# Designing a minibinder against a YchJ family protein from Brevibacterium

Target sequence: MTDSTARTPDKLASAQPAQDQTAQDQTASAPVPPASASQASAPCPCGGYPKGATYSQCCEPALTLTTWPPTAQQLMRSRYTAHVKGDEDHLFRTWHPKTRPARIDVGDGAEWIGLRVEAVSAGGVQDEEGVVEYRAAYREPDGSSGELHEVARFVRRARRWMYLGPAEVLG

Starting minibinder: MVLTFSNEHRPDPAASLAAARRRFRRFFNQRLGFPVDEADFDRAFRRLVERQGPGELRISHAEFQRALRQ

A model of the two together, with the target as the first chain:
């Protein structure tokens, strides 16, 4: 296992879905099926990358270990979706061991209601480090609301993107 | 890392503050790099709330660390 360690740039995960979903919807002139099939295209909780992608097109492959996210932003989005779904295992395995807490608390009683990526610095398919600035909005069961704003650092470990922690904490 | 919390639609400010405290503890405790016992956390959180007045609560990692040092 010699290291031409740069990942190949032919990753499909950053590619647009096959086409604008608007065009696909129009070509499927058959009536869209009854409620039993309405789950086939559930929106990705992270808002989609590219925007509007469904859960199965965006974060599901990461949460099911079908693929490891090829960029820091996609890893971050998968971790957001893991919080939405209460998937502690995904948070554990994507958290860098150097900074991972002994116990991961995914929480409950809160509803994550949106994610906005503000900025991305590096973190591409050929990078070893990346920074993703994001805001995640939430609402509590009592109707209160709030926002988590993080400038999050990511690094590769054994060729896989890992969450390292908030930039201001890392020395 | 900054957690903000708005209580402008809250009928019960004490319950809203308790929810914010729980979420703040969850996110910051896992990312501090060192343990903080419950009493120190509560004292630091209370100081941050007292400094900011009513309405919207904004807590940063740096402000929380300063409040821990008293």
């Amino acid at each position: 296992m010699t290291d031409s360690t740069a990942r190949t740039p032919d990753k499909l995960a950053s590619a647009q879905p096959a086409q604008d979903q608007t065009a696909q919807d129009q070509t499927a002139s058959a009536p869209v099926p009854p409620a039993s099939a309405s789950q086939a295209s559930a929106p990705c909780p992270c808002g989609g990358y590219p925007k509007g992608a469904t859960y199965s097109q965006c974060c599901e492959p990461a949460l099911t270990l079908t693929t490891w996210p090829p960029t820091a932003q996609q890893l971050m989005r998968s971790r957001y979706t893991a919080h939405v779904k209460g998937d502690e295992d995904h948070l554990f395995r994507t958290w860098h061991p150097k900074t991972r807490p002994a116990r991961i608390d995914v929480g409950d009683g809160a509803e994550w209601i949106g994610l906005r990526v503000e900025a991305v610095s590096a973190g591409g398919v050929q990078d070893e480090e990346g920074v993703v600035e994001y805001r995640a909005a939430y609402r509590e069961p009592d109707g209160s609301s709030g926002e988590l704003h993080e400038v999050a650092r990511f690094v590769r470990r054994a060729r896989r993107w890992m969450y390292l922690g908030p930039a201001e904490v890392l020395g | 890392m900054v957690l903000t919390f708005s209580n402008e639609h809250r009928p019960d400010p004490a319950a809203s503050l308790a929810a914010a405290r729980r979420r703040f503890r969850r996110f910051f405790n896992q990312r501090l790099g060192f343990p903080v016992d419950e009493a120190d956390f509560d004292r630091a959180f209370r100081r941050l709330v007292e400094r900011q007045g009513p309405g919207e609560l904004r807590i940063s990692h740096a402000e929380f660390q300063r409040a821990l040092r008293q």

Every structure and every change in binding described here comes from a computational model that scores predicted interfaces, and none is measured.

## R10V

The first replacement, R10V, falls in a binder loop where Arg10 has no lasting contact with the target.

The variant ranks higher than the starting design and becomes the running best. Val10 rests against the target's Gly143 and Ser144. Elsewhere, binder Arg31 gains a salt bridge to target Glu150 but leaves Trp95, and binder Ala19 loses target Glu140. A short, branched side chain probably settles against these small residues more readily than a long, mobile arginine.

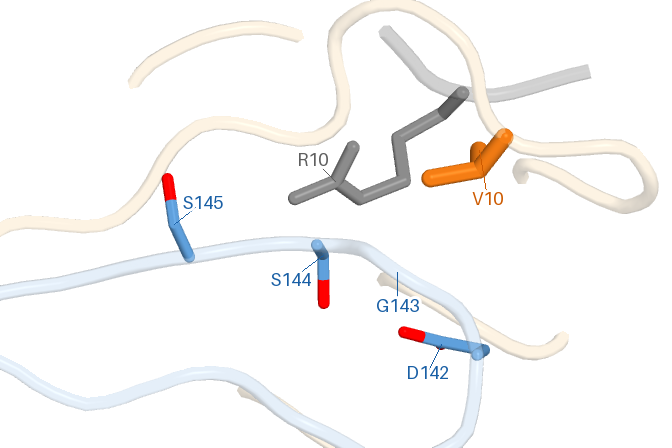
R10V beside target Asp142, Gly143, Ser144 and Ser145, with the old side chain in gray, the new one in orange and target residues in blue. In every panel, a dashed line is a polar contact in that particular model; some don't hold up in repeat predictions, and the text doesn't count them.

## L3K

Leu3, in the binder's first strand, lies against the target's Leu148. L3K puts a lysine there.

Predicted binding weakens sharply, and the variant is dropped. The model cannot place this binder with confidence, so its contacts cannot be read. One plausible cause is the cost of bringing a charged group into a hydrophobic contact.

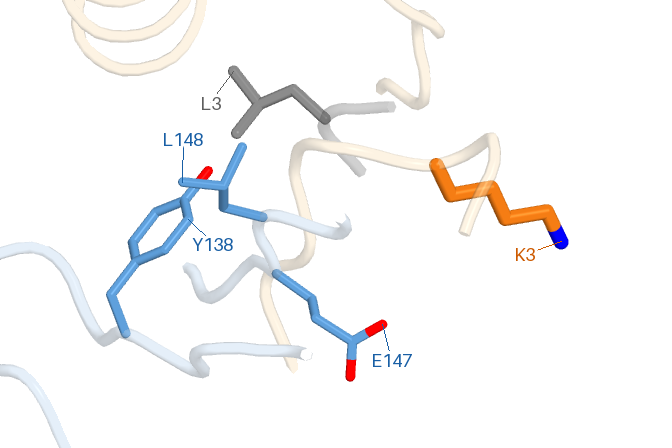
L3K near target Tyr138, Glu147 and Leu148, with the variant laid onto the earlier design's pose.

## L3W/L32Y

This variant puts aromatic residues in place of two binder leucines: Leu3, which meets target Leu148, and Leu32 of the first helix, which only grazes target Val169.

The modelled interface improves, and both replacements join Val10 in the running best. Trp3 forms a hydrogen bond with the target's Tyr138, while Tyr32 lies against Pro166 and Glu168 and hydrogen-bonds to the latter. Binder Arg31 now reaches target Leu148 and escapes the like charge of Arg79, though binder Met1 loses target Pro166. Each new ring offers both a broad surface and a polar group, which may explain the gain, but this comparison cannot divide the credit.

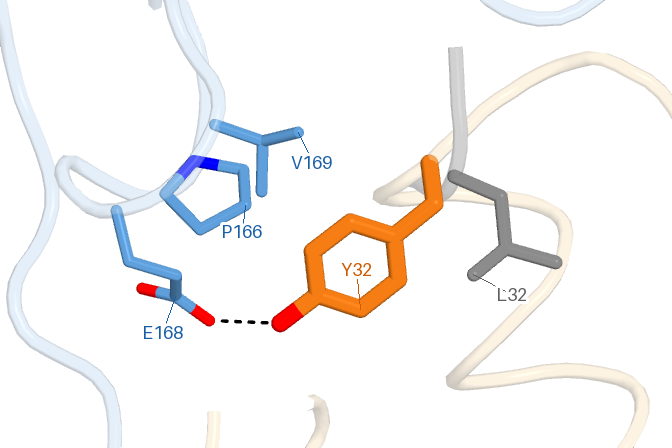
L32Y with target Pro166, Glu168 and Val169.

## F5L/Y32L

Phe5, in the binder's first strand, sits against target Ser144, and Tyr32 holds target Pro166 and Glu168. Both become leucine.

The result is a far poorer predicted binder, and neither replacement is kept. Leu5 merely brushes the target's Tyr138 and Ser144 through Gly146, and Leu32 scarcely reaches Val169. Binder Trp3 gains contact with target Trp112 and Tyr138, but Arg31 loses target Leu148 and its salt bridge to Glu150. Leucine may be too small to stand in for these rings, although either replacement could account for most of the loss.

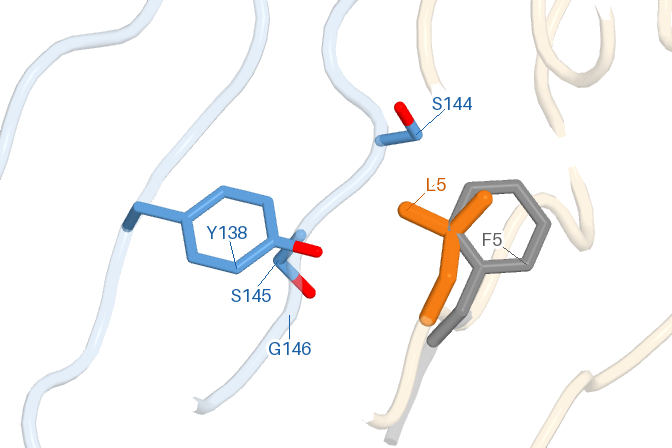
F5L with target Tyr138, Ser144, Ser145 and Gly146.

## W3Y

W3Y exchanges one aromatic residue for another at binder position 3, where tryptophan hydrogen-bonds to target Tyr138.

By the score, the variant is inferior to the running best, so Trp3 stays. Tyr3 also hydrogen-bonds to Tyr138 and lies against it, while binder Phe27 loses that same target residue. Binder Thr4 and Ser16 even gain hydrogen bonds, so the contacts offer no clear explanation. The larger indole ring may simply fit the space better.

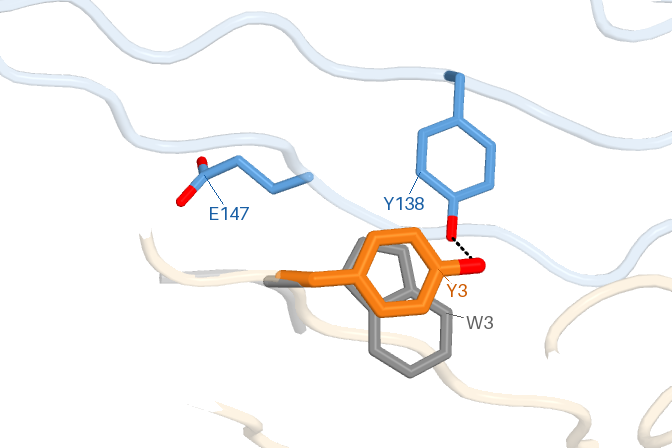
W3Y with target Tyr138 and Glu147.

## S16A

Ser16, in the binder's first helix, hydrogen-bonds to Asp142 in a target loop. S16A removes its hydroxyl group.

The variant ranks far lower and is set aside. Ala16 makes only glancing contact with Asp142. Farther away, binder Gln30 loses target Trp95, Arg31 loses target Leu148, and Tyr32 loses its hydrogen bond to target Glu168, although Thr4 and Arg26 gain contacts. With changes this widespread, the missing hydroxyl bond need not be the main cause of the decline.

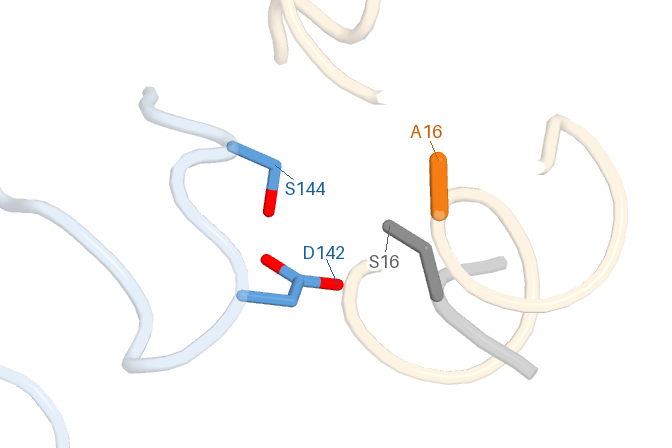
S16A with target Asp142 and Ser144.

## G33K

Gly33 lies in the loop after the binder's first helix and makes no consistent contact with the target. G33K gives it a long, positively charged side chain.

The ranking is essentially unchanged, and the running best keeps its glycine. Lys33 reaches the target's Thr99 and hydrogen-bonds to the backbone of Arg100, while binder Arg31 loses target Leu148. The new contacts may only just repay that loss and the cost of restraining a flexible lysine.

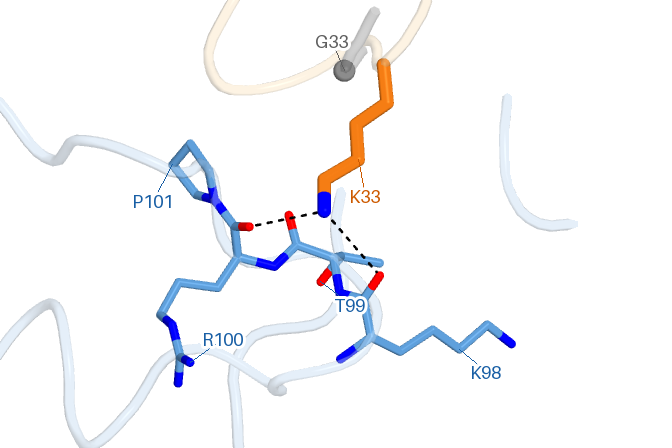
G33K with target Lys98, Thr99, Arg100 and Pro101.

## P11A/S16A

Here alanine replaces both Pro11, a binder loop residue that lightly touches target Asp142, and Ser16, which hydrogen-bonds to the same aspartate.

Predicted binding stays about level with the running best, and the pair is not adopted. Ala11 has no persistent contact, Ala16 just skims target Asp142 and Ser144, and binder Arg23 loses its salt bridge to target Asp108. Since S16A alone ranks far lower, its effect evidently depends on context, and the serine's hydrogen bond is not indispensable. Removing the proline might let the loop adjust, but the contacts do not show how.

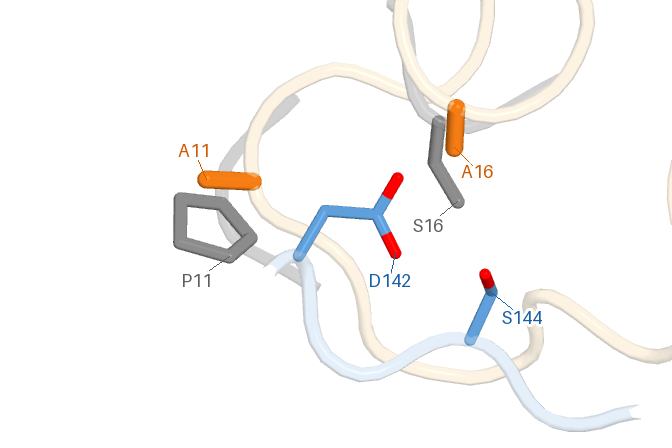
P11A/S16A with target Asp142 and Ser144.

## V10T

Binder Val10 rests on the target's Gly143 and Ser144. V10T keeps its branched shape while swapping a methyl group for a hydroxyl.

The two designs rank about equally, and valine remains. Thr10 keeps those contacts and also touches target Asp142. Together with R10V, this suggests that compact shape matters more here than a purely hydrophobic surface.

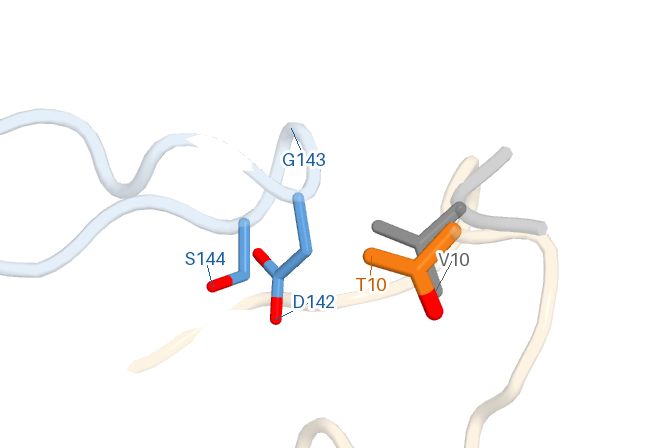
V10T with target Asp142, Gly143 and Ser144.

## Q30Y

Gln30, late in the binder's first helix, lies against Trp95 and Pro101 in the target's loops. Q30Y introduces an aromatic ring.

The modelled interface deteriorates greatly, so Gln30 is retained. The binder adopts a different pose, with Tyr30 against target His83, Trp112, Tyr134 and Leu148. The rigid ring probably does not fit where glutamine sits, and its new neighbors seem not to make up for the original arrangement.

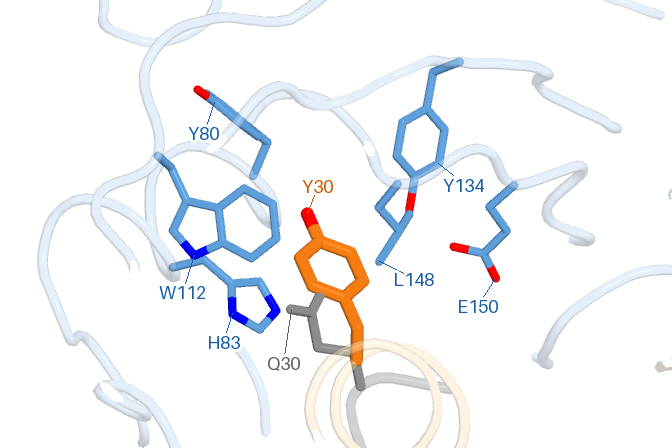
Q30Y with target Tyr80, His83, Trp112, Tyr134, Leu148 and Glu150, with the old binder laid onto the new pose.

## F27H

F27H places a smaller, more polar ring in the binder's first helix, where Phe27 contacts the target's Trp112 and Tyr138.

This variant is a poorer predicted binder and is not carried forward. His27 keeps Trp112 but trades Tyr138 for Leu148, which binder Arg31 no longer touches. Among such aromatic and hydrophobic neighbors, histidine probably pays to shed water from its ring nitrogens while offering less nonpolar surface.

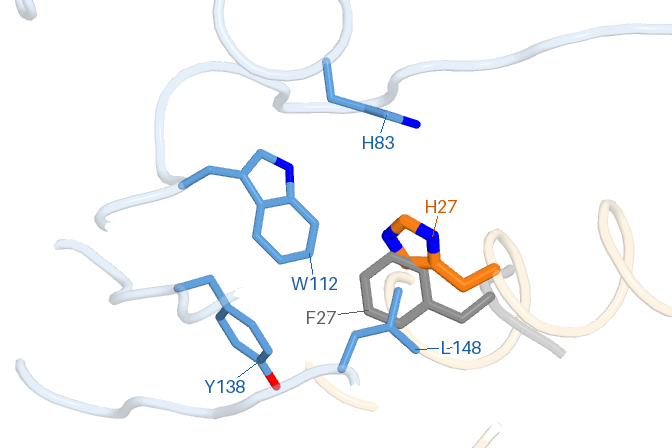
F27H with target His83, Trp112, Tyr138 and Leu148.

## V2E

Val2, in the binder's first strand, pairs with target His149 through a backbone hydrogen bond. V2E makes its side chain acidic.

The score hardly moves, and Val2 stays. Glu2 preserves the backbone bond, while binder Arg58 comes near the like charge of target Arg135. Because strand pairing uses main-chain atoms, the side chain here probably matters little.

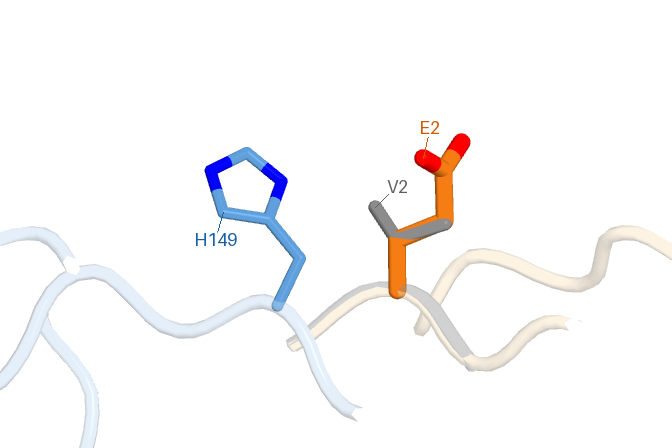
V2E with target His149.

## R23Q

Arg23, in the binder's first helix, forms salt bridges with target Asp108 and Glu140 and lies against Ala110 and Tyr138. R23Q removes its charge.

The variant ranks alongside the running best without displacing it. Gln23 keeps the Tyr138 contact and hydrogen-bonds to Glu140. Salt bridges near a protein's surface compete with water, which may be why a neutral hydrogen bond serves about as well.

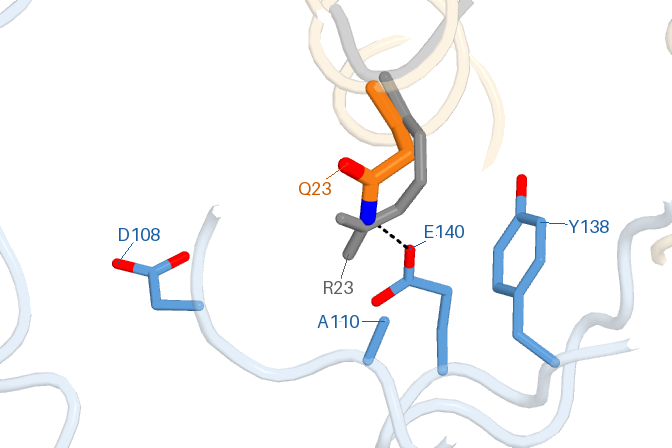
R23Q with target Asp108, Ala110, Tyr138 and Glu140.

## Y32M

Binder Tyr32 contacts target Pro166 and hydrogen-bonds to Glu168. Y32M substitutes a flexible, nonpolar side chain.

Binding is predicted to weaken, and the tyrosine is kept. Met32 touches target Val169 instead, and binder Arg31 loses target Leu148. This single replacement supports a role for Tyr32 itself, probably through its ring, its hydroxyl or both, since neither methionine nor leucine reproduces its contacts.

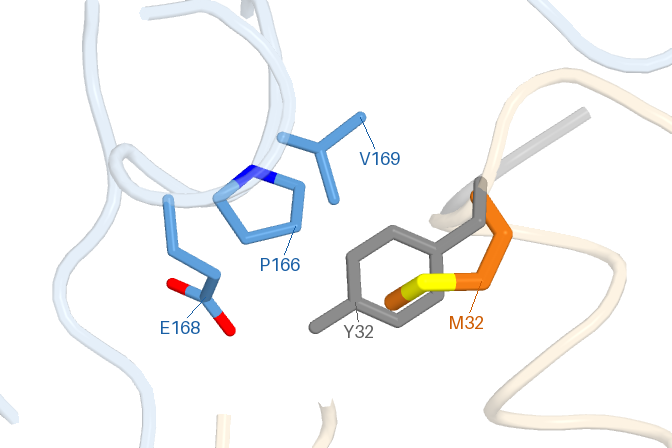
Y32M with target Pro166, Glu168 and Val169.

## S16D

S16D puts a carboxylate at binder position 16, where serine hydrogen-bonds to target Asp142.

The variant is markedly inferior by the score and is discarded. The pose shifts, leaving Asp16 without a stable partner. Binder Met1 and His9 gain contacts, while Arg23 loses target Ala110. Repulsion between the two aspartates is a likely contributor, although the poor ranking of S16A shows that this position can also be sensitive to an uncharged replacement.

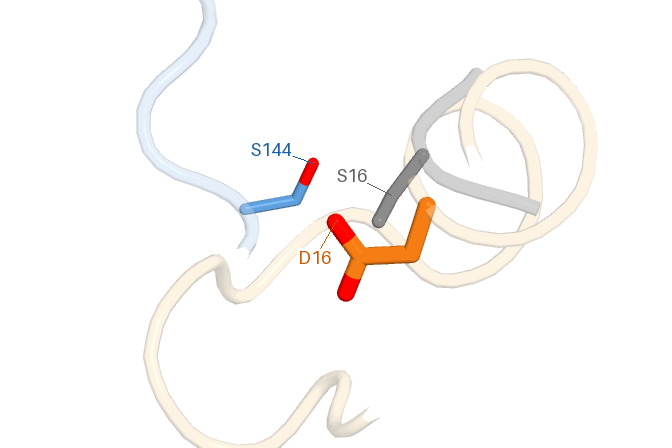
S16D with target Ser144, with the old binder laid onto the new pose.

## M1Y

Met1, at the binder's amino terminus, touches target Leu148 and hydrogen-bonds to Glu168 through its backbone. M1Y replaces it with tyrosine.

It ranks below the running best, so methionine stays. Tyr1 keeps the backbone bond but lies against target Pro166 instead of Leu148. Binder Trp3 now rests against target Tyr138 and Leu148 but loses its hydrogen bond, Phe27 loses target Trp112, and Arg26 loses its salt bridge to target Asp108. The bulkier ring appears to unsettle the surrounding packing.

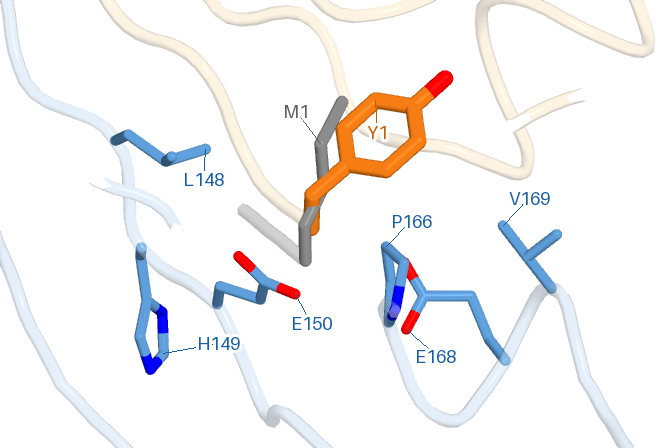
M1Y with target Leu148, His149, Glu150, Pro166, Glu168 and Val169.

## The overall best design

The best design carries L3W/R10V/L32Y. It ranks far above the starting design, and its interface is predicted with confidence.

Final minibinder: MVWTFSNEHVPDPAASLAAARRRFRRFFNQRYGFPVDEADFDRAFRRLVERQGPGELRISHAEFQRALRQ

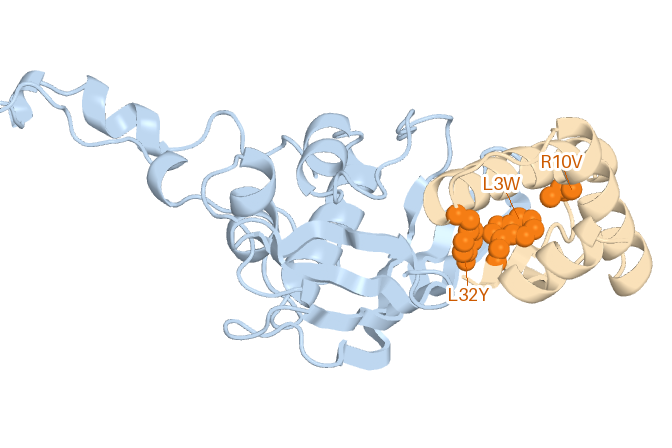
The whole final complex, with the target in pale blue, the binder in pale orange and the side chains of L3W/R10V/L32Y as orange spheres.

## What this target wants from a binder

The predictions favor a binder that lays a strand alongside the target's own and sets a helix against the neighboring surface. Binder Val2, Thr4 and Ser6 pair through their backbones with target His149, Glu147 and Ser145.

Aromatic residues are favored at specific binder positions: tryptophan at 3 for target Tyr138, phenylalanine at 27 for Trp112 and Tyr138, and tyrosine at 32 for Pro166 and Glu168. Phe5 is prudent to keep, though it is never replaced alone. Binder position 10 suits a compact, branched residue, either valine or threonine, and serine is the safest choice at 16, even though alanine is tolerated together with P11A.

In the model, binder Arg23, Arg26 and Arg31 meet the target's acidic residues, but the charge at 23 is dispensable. Positions 2 and 33 also accept the charged residues tried, without benefit.

The predictions argue against lysine at binder position 3, aspartate at 16, histidine at 27, methionine at 32 and tyrosine at 1, 3 or 30. Throughout, they favor side chains that fit while preserving the pose and their neighbors' contacts, and a new contact alone does not ensure a better predicted binder.